User: The target is cytochrome c from Methylophilaceae.

Target sequence: MVSKIIKIALYLALGFGALTAQGEVDEDFMTTMEDLNKSLSSNISVKDGKAATAEATEMEKMFVEVEAFFVKKTDAADGVKWSQDSRELSAAILKSVVAGDFDTAQQQATSLSKTCKACHKIYKKKD

Starting minibinder: SNYNFAASIFDDDIIEALKKNLEAKRAAHARGEIPEEDVRMLEELIRRLEETKGEPELQEALIPMLIEVASN

In silico complex, binder last:
């Protein structure tokens, strides 16, 4: 039973990565990242260390791609900073989860959610 | 000049976080709450990460093991 749940979590994490491996940051990419952030927060709240570790790892990977997207744009320093801050929060969540400190991980996940909203708002601000 | 993902994950701070978890797992094992294998698996991960310092491609292969030992 436990190995079946672990396999499902690993499969979903790999599936998210594969779906967004094109390197193109678009609305579907941002939606996937928001859904992953919700899943990560939920898994932290129930202290699912395996799922939270896999999801924090994938979040960090996605923010590397978002950072690269904004770095290539002129006049996008806000987006670069917020994607860097979000990547650093994802890495910090990973460290808290692997240390077994889910209270700290939960506080960091709340901060990450605010950063994701700020970054997404910048991405959508086109007109 | 690609960003090295494994080097970003397996910095000195993550090794310290894993060592903190190891202390907790050793205590849990002493209380009979987890099997010795859980302690040994985490010890082995830390050993491999320290042996492969500066070799991020070798450390990338340890990501699945990191996920496995992060339970509890």
């Amino acid at each position: 039973m436990v190995s079946k749940i672990i396999k499902i979590a690993l499969y979903l994490a790999l599936g998210f990565g594969a779906l967004t491996a094109q390197g193109e940051v678009d609305e579907d990419f941002m939606t996937t990242m928001e859904d992953l952030n919700k899943s990560l927060s939920s898994n932290i709240s129930v202290k699912d260390g395996k799922a939270a570790t896999a999801e924090a790892t994938e979040m960090e990977k996605m923010f590397v791609e978002v950072e690269a997207f904004f770095v290539k744009k002129t006049d996008a320093a806000d987006g670069v900073k917020w994607s860097q801050d979000s990547r650093e929060l994802s890495a910090a969540i990973l460290k808290s989860v692997v240390a077994g400190d889910f209270d700290t991980a939960q506080q960091q996940a709340t901060s990450l959610s605010k950063t994701c909203k700020a970054c997404h708002k910048i991405y959508k601000k086109k007109d | 000049s690609n960003y090295n993902f494994a080097a970003s994950i397996f910095d000195d701070d993550i090794i310290e976080a894993l060592k903190k978890n190891l202390e907790a797992k050793r205590a849990a094992h002493a209380r009979g709450e987890i099997p010795e294998e859980d302690v040994r698996m985490l010890e082995e991960l830390i050993r491999r990460l320290e042996e492969t310092k500066g070799e991020p491609e070798l450390q990338e292969a340890l990501i699945p093991m990191l996920i496995e030992v992060a339970s509890n």

Expert: All structures and binding effects here are predicted by a model, not measured in experiments.

User: The first design is E16A. Glu16, in the binder's first helix, has no stable contact with the target. How does it fare?

Expert: It ranks about level with the start, which remains the best design so far. Ala16 makes no lasting contact either, so this charge seems dispensable.

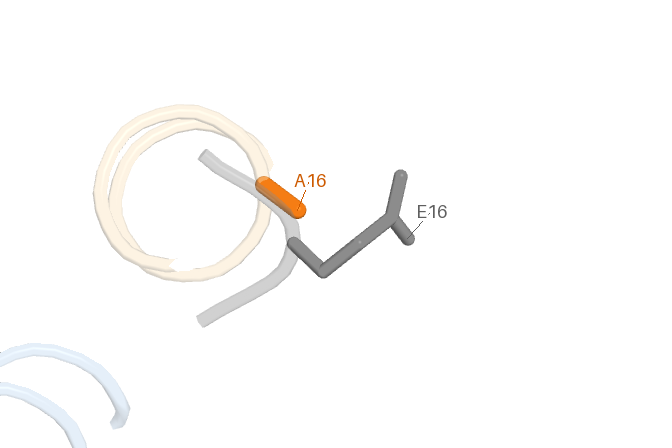
E16A, with no target residue near enough to draw; close-ups show old side chains in gray, new ones in orange and target residues in blue. Dashes in these pictures mark polar contacts in a single prediction; a bond that most other predictions lack is treated as absent in the text.

User: What about F5Y/E68A? The binder's loop residue Phe5 rests against target Thr57, Glu60 and Lys61, and Glu68 in its third helix forms a salt bridge with target Lys50.

Expert: The calculation has no real preference. Tyr5 keeps only Lys61, and Ala68 loses the bridge, suggesting that the lost contacts contribute little.

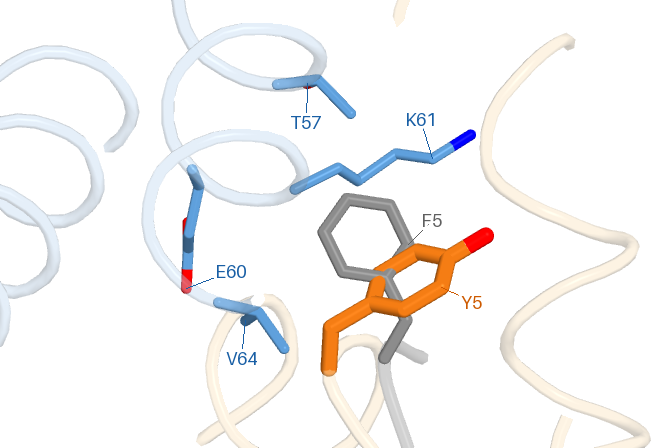
F5Y with target Thr57, Glu60, Lys61 and Val64.

User: And F5Y/R48Q/E68A? The extra position, Arg48 in the binder's second helix, has no regular target partner.

Expert: Again the ranking holds. Tyr5 meets target Lys61, while Gln48 and Ala68 make no firm contact. Removing the charge at 48 appears tolerated.

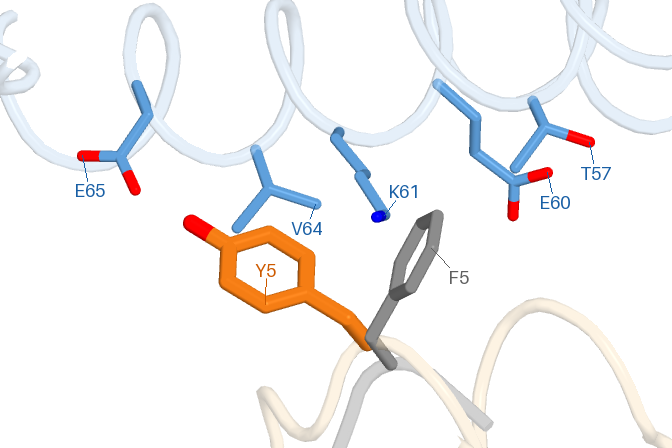
F5Y beside target Thr57, Glu60, Lys61, Val64 and Glu65.

User: What does F5Y do alone?

Expert: It is neither favored nor disfavored. The ring, now carrying a hydroxyl, touches target Lys61 but not Thr57 or Glu60. Either aromatic residue seems acceptable here.

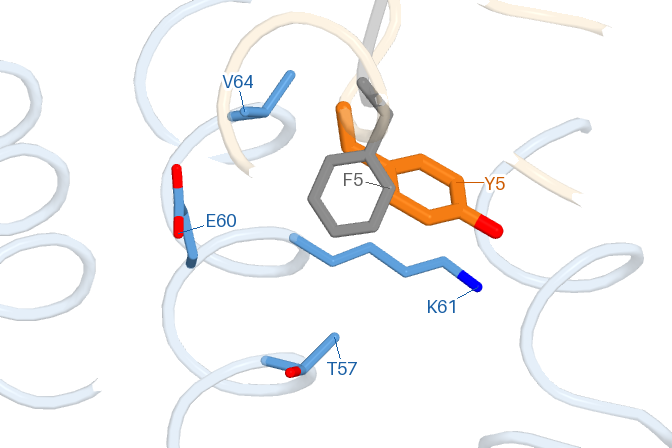
F5Y near target Thr57, Glu60, Lys61 and Val64.

User: Next is F5Y/K20A/A61Q. Lys20 in the binder's first helix grazes target Ala99, and Ala61 in its third has no stable contact.

Expert: This is another tie, so the starting design stays. Tyr5 lies against target Lys61 and Val64, and binder Ala70 gains a backbone-to-backbone hydrogen bond with target Lys50. Ala20 and Gln61 have no lasting partners. The small gains and losses may cancel.

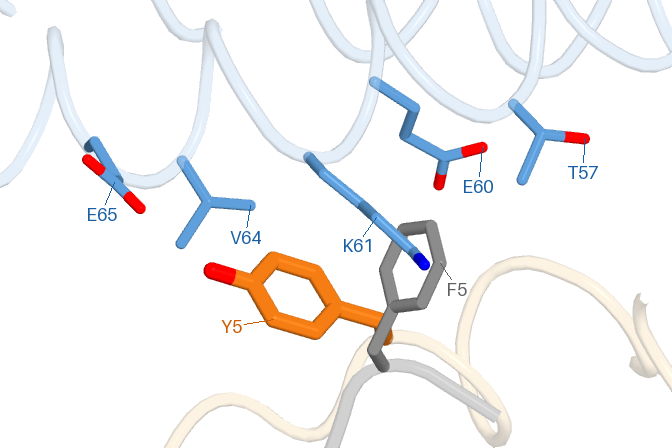
F5Y alongside target Thr57, Glu60, Lys61, Val64 and Glu65.

User: How about D13E/L18N, in the binder's first helix? Asp13 touches target Lys95 and forms a salt bridge with it, while Leu18 sits against target Val98.

Expert: It ranks worse, and the model cannot place the binder reliably. Polar asparagine may suit the hydrophobic Val98 poorly, or the longer glutamate may misalign the bridge. Neither edit is isolated.

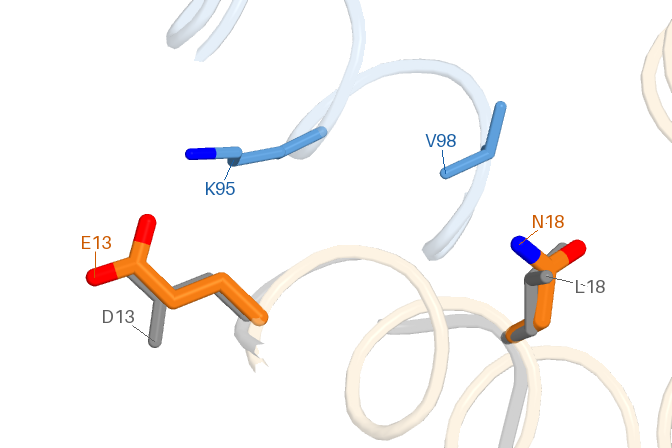
D13E/L18N laid onto the earlier design's pose, with target Lys95 and Val98.

User: What happens with I34V? Ile34 is in a binder loop, without steady target contact.

Expert: The ranking hardly moves. Val34 is a methylene smaller and likewise has no target partner, which probably explains the indifference.

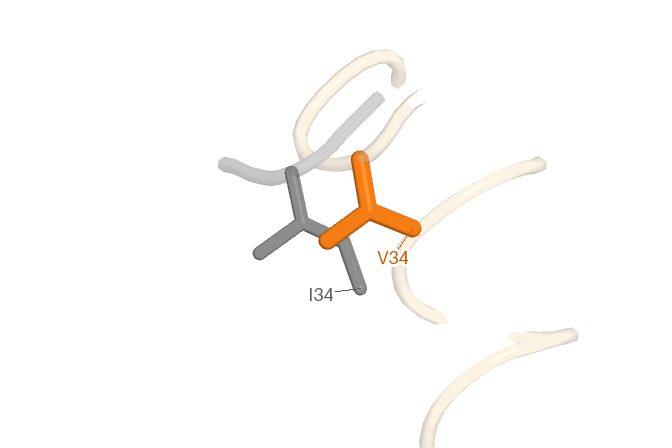
I34V, with no target residue close enough to show.

User: And I67M? Ile67, in the binder's third helix, leans on target Lys50 and Ala54.

Expert: It ranks much like the start and is not kept. Met67 retains target Ala54 and trades Lys50 for Phe16. Apparently a branched or a flexible hydrophobic side chain can serve here.

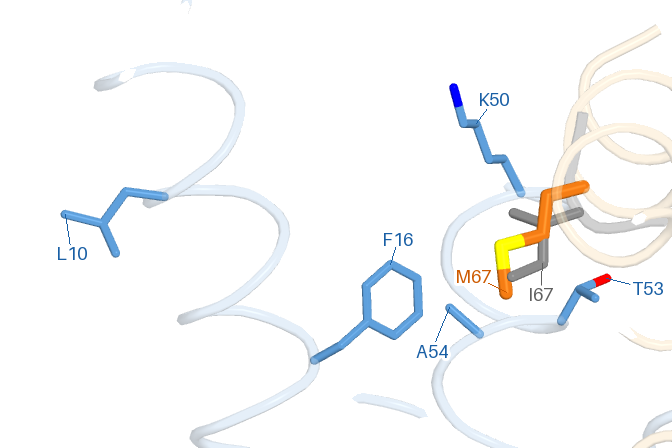
I67M among target Leu10, Phe16, Lys50, Thr53 and Ala54.

User: Now F5Y/L18A/E55K. Binder Phe5 touches target Thr57, Glu60 and Lys61, binder Leu18 touches target Val98, and the binder's loop residue Glu55 has no stable contact.

Expert: The calculation favors it, making it the best design so far. The binder shifts: Ala18 only brushes target Val98, which now meets binder Ala17 and Ala70. Tyr5 and Lys55 have no firm contacts. Binder Leu66 leaves target Thr53, Ile67 leaves target Ala54, and Glu68 loses its bridge to target Lys50.

A smaller residue at 18 may let the helices settle differently around Val98. F5Y alone is neutral, but the effects of L18A and E55K cannot be separated.

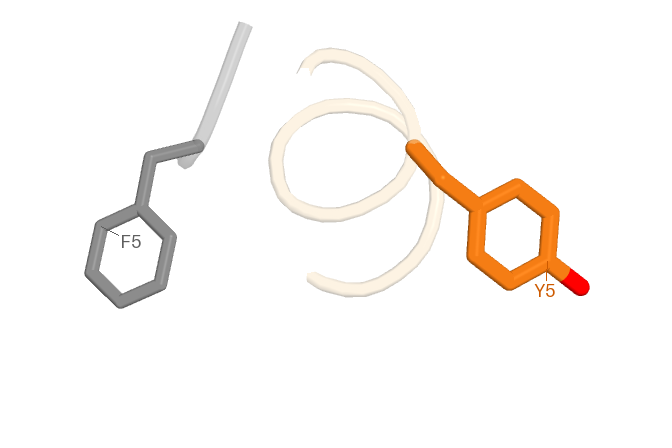
F5Y, with the old binder laid onto the new pose and no target residue near enough to draw.

User: Building on that, what does I14L do? Ile14, in the binder's first helix, now touches target Leu94.

Expert: This edit ranks better and is carried forward. The pose moves again, setting Leu14 against target Lys95 and Val98. Binder Tyr5 reaches target Glu60, Ile63 reaches target Thr57, and Ser8 makes a backbone hydrogen bond to target Lys95. Binder Asp13 loses its bridge to Lys95, and Ala70 leaves Val98.

Leucine is as large as isoleucine but branches farther from the backbone, so the gain likely reflects shape, perhaps helped by leucine's greater preference for helices.

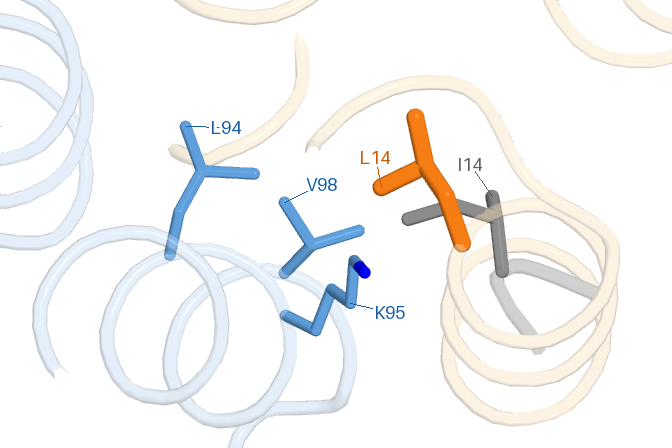
I14L with target Leu94, Lys95 and Val98.

User: What of A6P/K20A/H29A? Ala6 is in the binder's opening loop, Lys20 and His29 are in its first helix, and none currently holds a target contact.

Expert: It is disfavored by the calculation, so the I14L design stays. Pro6 meets target Glu60, Val64 and Arg87, while binder Tyr5 loses Glu60. Ala20 and Ala29 remain without partners. These contacts do not clearly explain the drop.

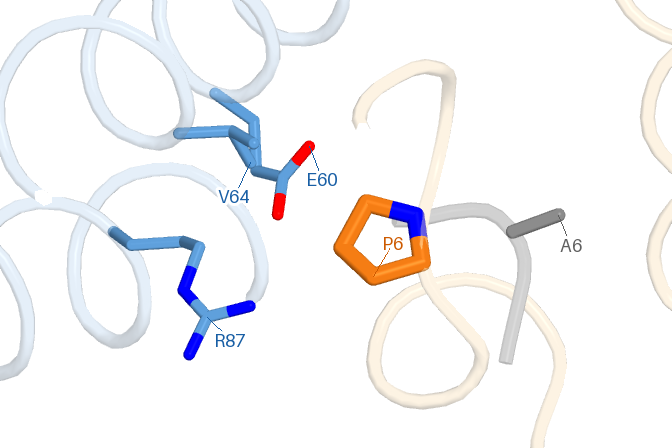
A6P beside target Glu60, Val64 and Arg87.

User: And I9V/L14Q/A18N? The binder's loop residue Ile9 touches target Glu60 and Leu94, Leu14 touches target Lys95 and Val98, and Ala18 just skims Val98.

Expert: It ranks far worse, with no dependable predicted arrangement. Glutamine and asparagine probably bring polar amides against a hydrophobic patch, while valine offers less surface. Both designs containing Asn18 fare poorly, though each has other edits.

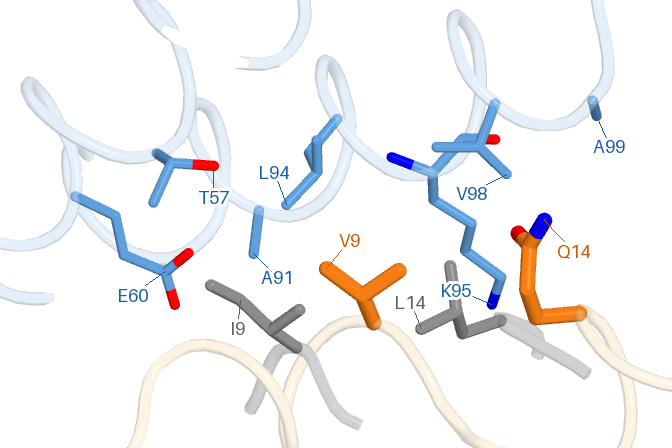
I9V and L14Q with target Thr57, Glu60, Ala91, Leu94, Lys95, Val98 and Ala99.

User: How does L66R/E68Y/A70M fare, in the binder's third helix? Leu66 contacts target Thr53, Leu94 and Val98, Glu68 again bridges to target Lys50, and Ala70 touches target Thr53.

Expert: The calculation strongly disfavors it and finds no trustworthy placement. Arginine may put a charge into a hydrophobic contact, and methionine may crowd the space alanine fits. The lost bridge seems a less likely cause, since earlier designs tolerate E68A.

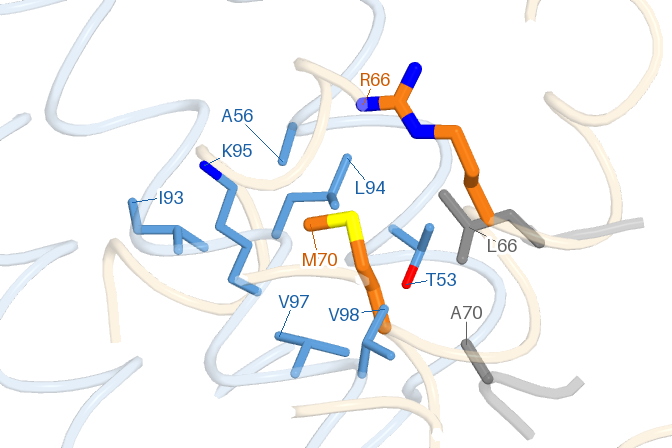
L66R and A70M laid onto the earlier pose, near target Thr53, Leu94, Val97 and Val98.

User: What about D11W/I67E/A70Y? The binder's loop residue Asp11 forms a salt bridge with target Lys95, Ile67 touches target Lys50, Thr53 and Ala54, and Ala70 touches Thr53.

Expert: This ranks far below the best design so far, and its position on the target is uncertain. Tryptophan cannot form the salt bridge, glutamate replaces a hydrophobic side chain, and tyrosine adds bulk at 70. Any of these could be responsible.

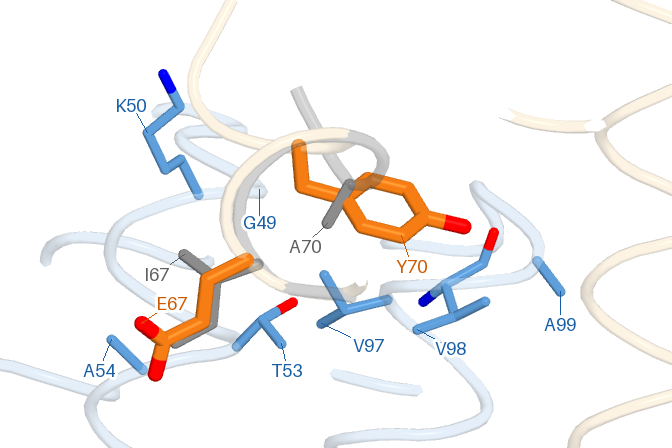
A70Y and I67E laid onto the earlier pose, near target Gly49, Lys50, Thr53, Ala54 and Val98.

User: Next is A6P/E33K. Ala6 and Glu33 both lie in binder loops, with no stable target contact.

Expert: It ranks better and becomes the best design so far. In a shifted pose, Pro6 rests on target Thr57, Glu60 and Leu94, while Lys33 has no partner. Binder Ile9 gains target Ala91, and Lys20 gains target Ala99. Binder Tyr5 leaves target Glu60 and Lys61, and Ser8 loses its hydrogen bond.

Proline may stiffen the loop and supply nonpolar surface. Yet it sits differently in the disfavored A6P/K20A/H29A, so any benefit seems to depend on context, and E33K may contribute.

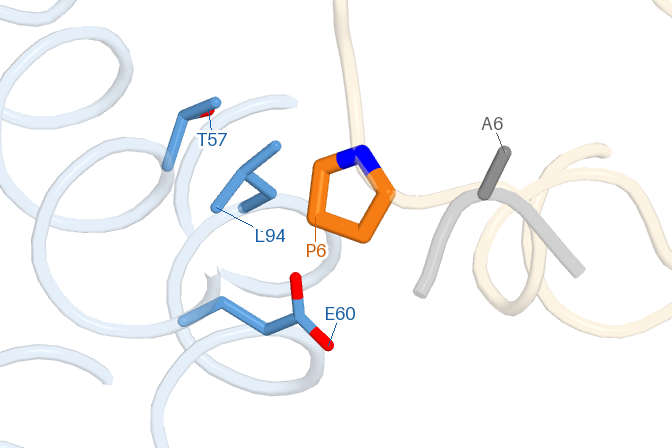
A6P with target Thr57, Glu60 and Leu94.

User: And P6H/I9W/K20L? Binder Pro6 touches target Thr57, Glu60 and Leu94, and Ile9 touches target Ala91, Leu94 and Lys95. Binder Lys20 meets target Ala99 and Asp101, forming a salt bridge with the latter.

Expert: The ranking is far worse, and no convincing complex emerges. The larger rings may not fit beside target Leu94, and leucine cannot pair with Asp101's charge. The individual effects are unresolved.

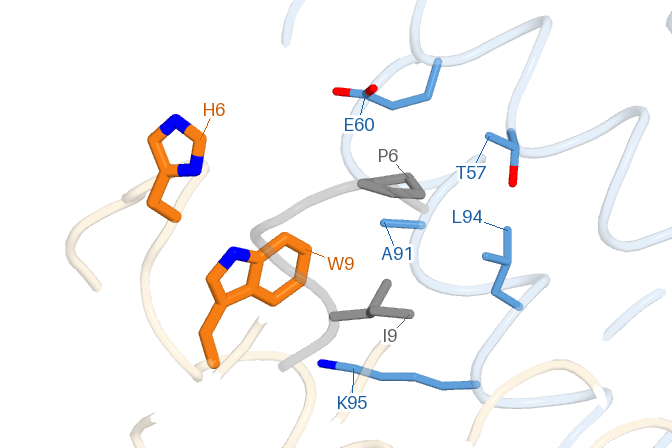
I9W and P6H laid onto the earlier pose, with target Thr57, Glu60, Ala91, Leu94 and Lys95.

User: Which design is best overall, and what does this target want?

Expert: The best carries F5Y/A6P/I14L/L18A/E33K/E55K. It ranks far better than the start, with a confidently predicted interface.

Final sequence: SNYNYPASIFDDDLIEAAKKNLEAKRAAHARGKIPEEDVRMLEELIRRLEETKGKPELQEALIPMLIEVASN

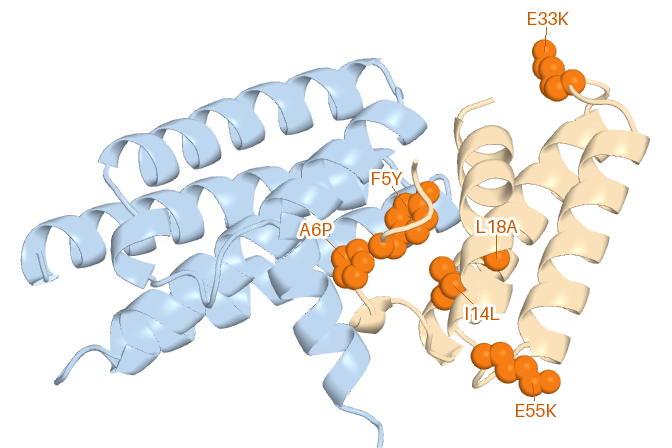
The final complex, with the target pale blue, the binder pale orange and side chains that differ from the start as orange spheres.

The predictions favor close nonpolar contact around target Leu94 and Val98. Binder Tyr5, Pro6 and Ile9 gather at Leu94, while Leu14, Ala17, Leu66 and Ala70 surround Val98. Binder Ile67 covers target Gly49 and Thr53. The clearest single preference is leucine over isoleucine at 14. Grouped edits suggest medium-sized hydrophobic residues at 9, 66 and 67, small ones at 18 and 70, and proline at 6 in the right setting.

Around this patch, the favored design pairs opposite charges: binder Asp11 with target Lys95, and binder Lys20 with target Asp101. Binder Ser71 also hydrogen-bonds to the backbone of target Gly49.

The calculation disfavors designs with polar or charged residues at binder positions 14, 18, 66 or 67, or bulky ones at 6, 9, 11 or 70. These are patterns to avoid, although each comes from combined edits.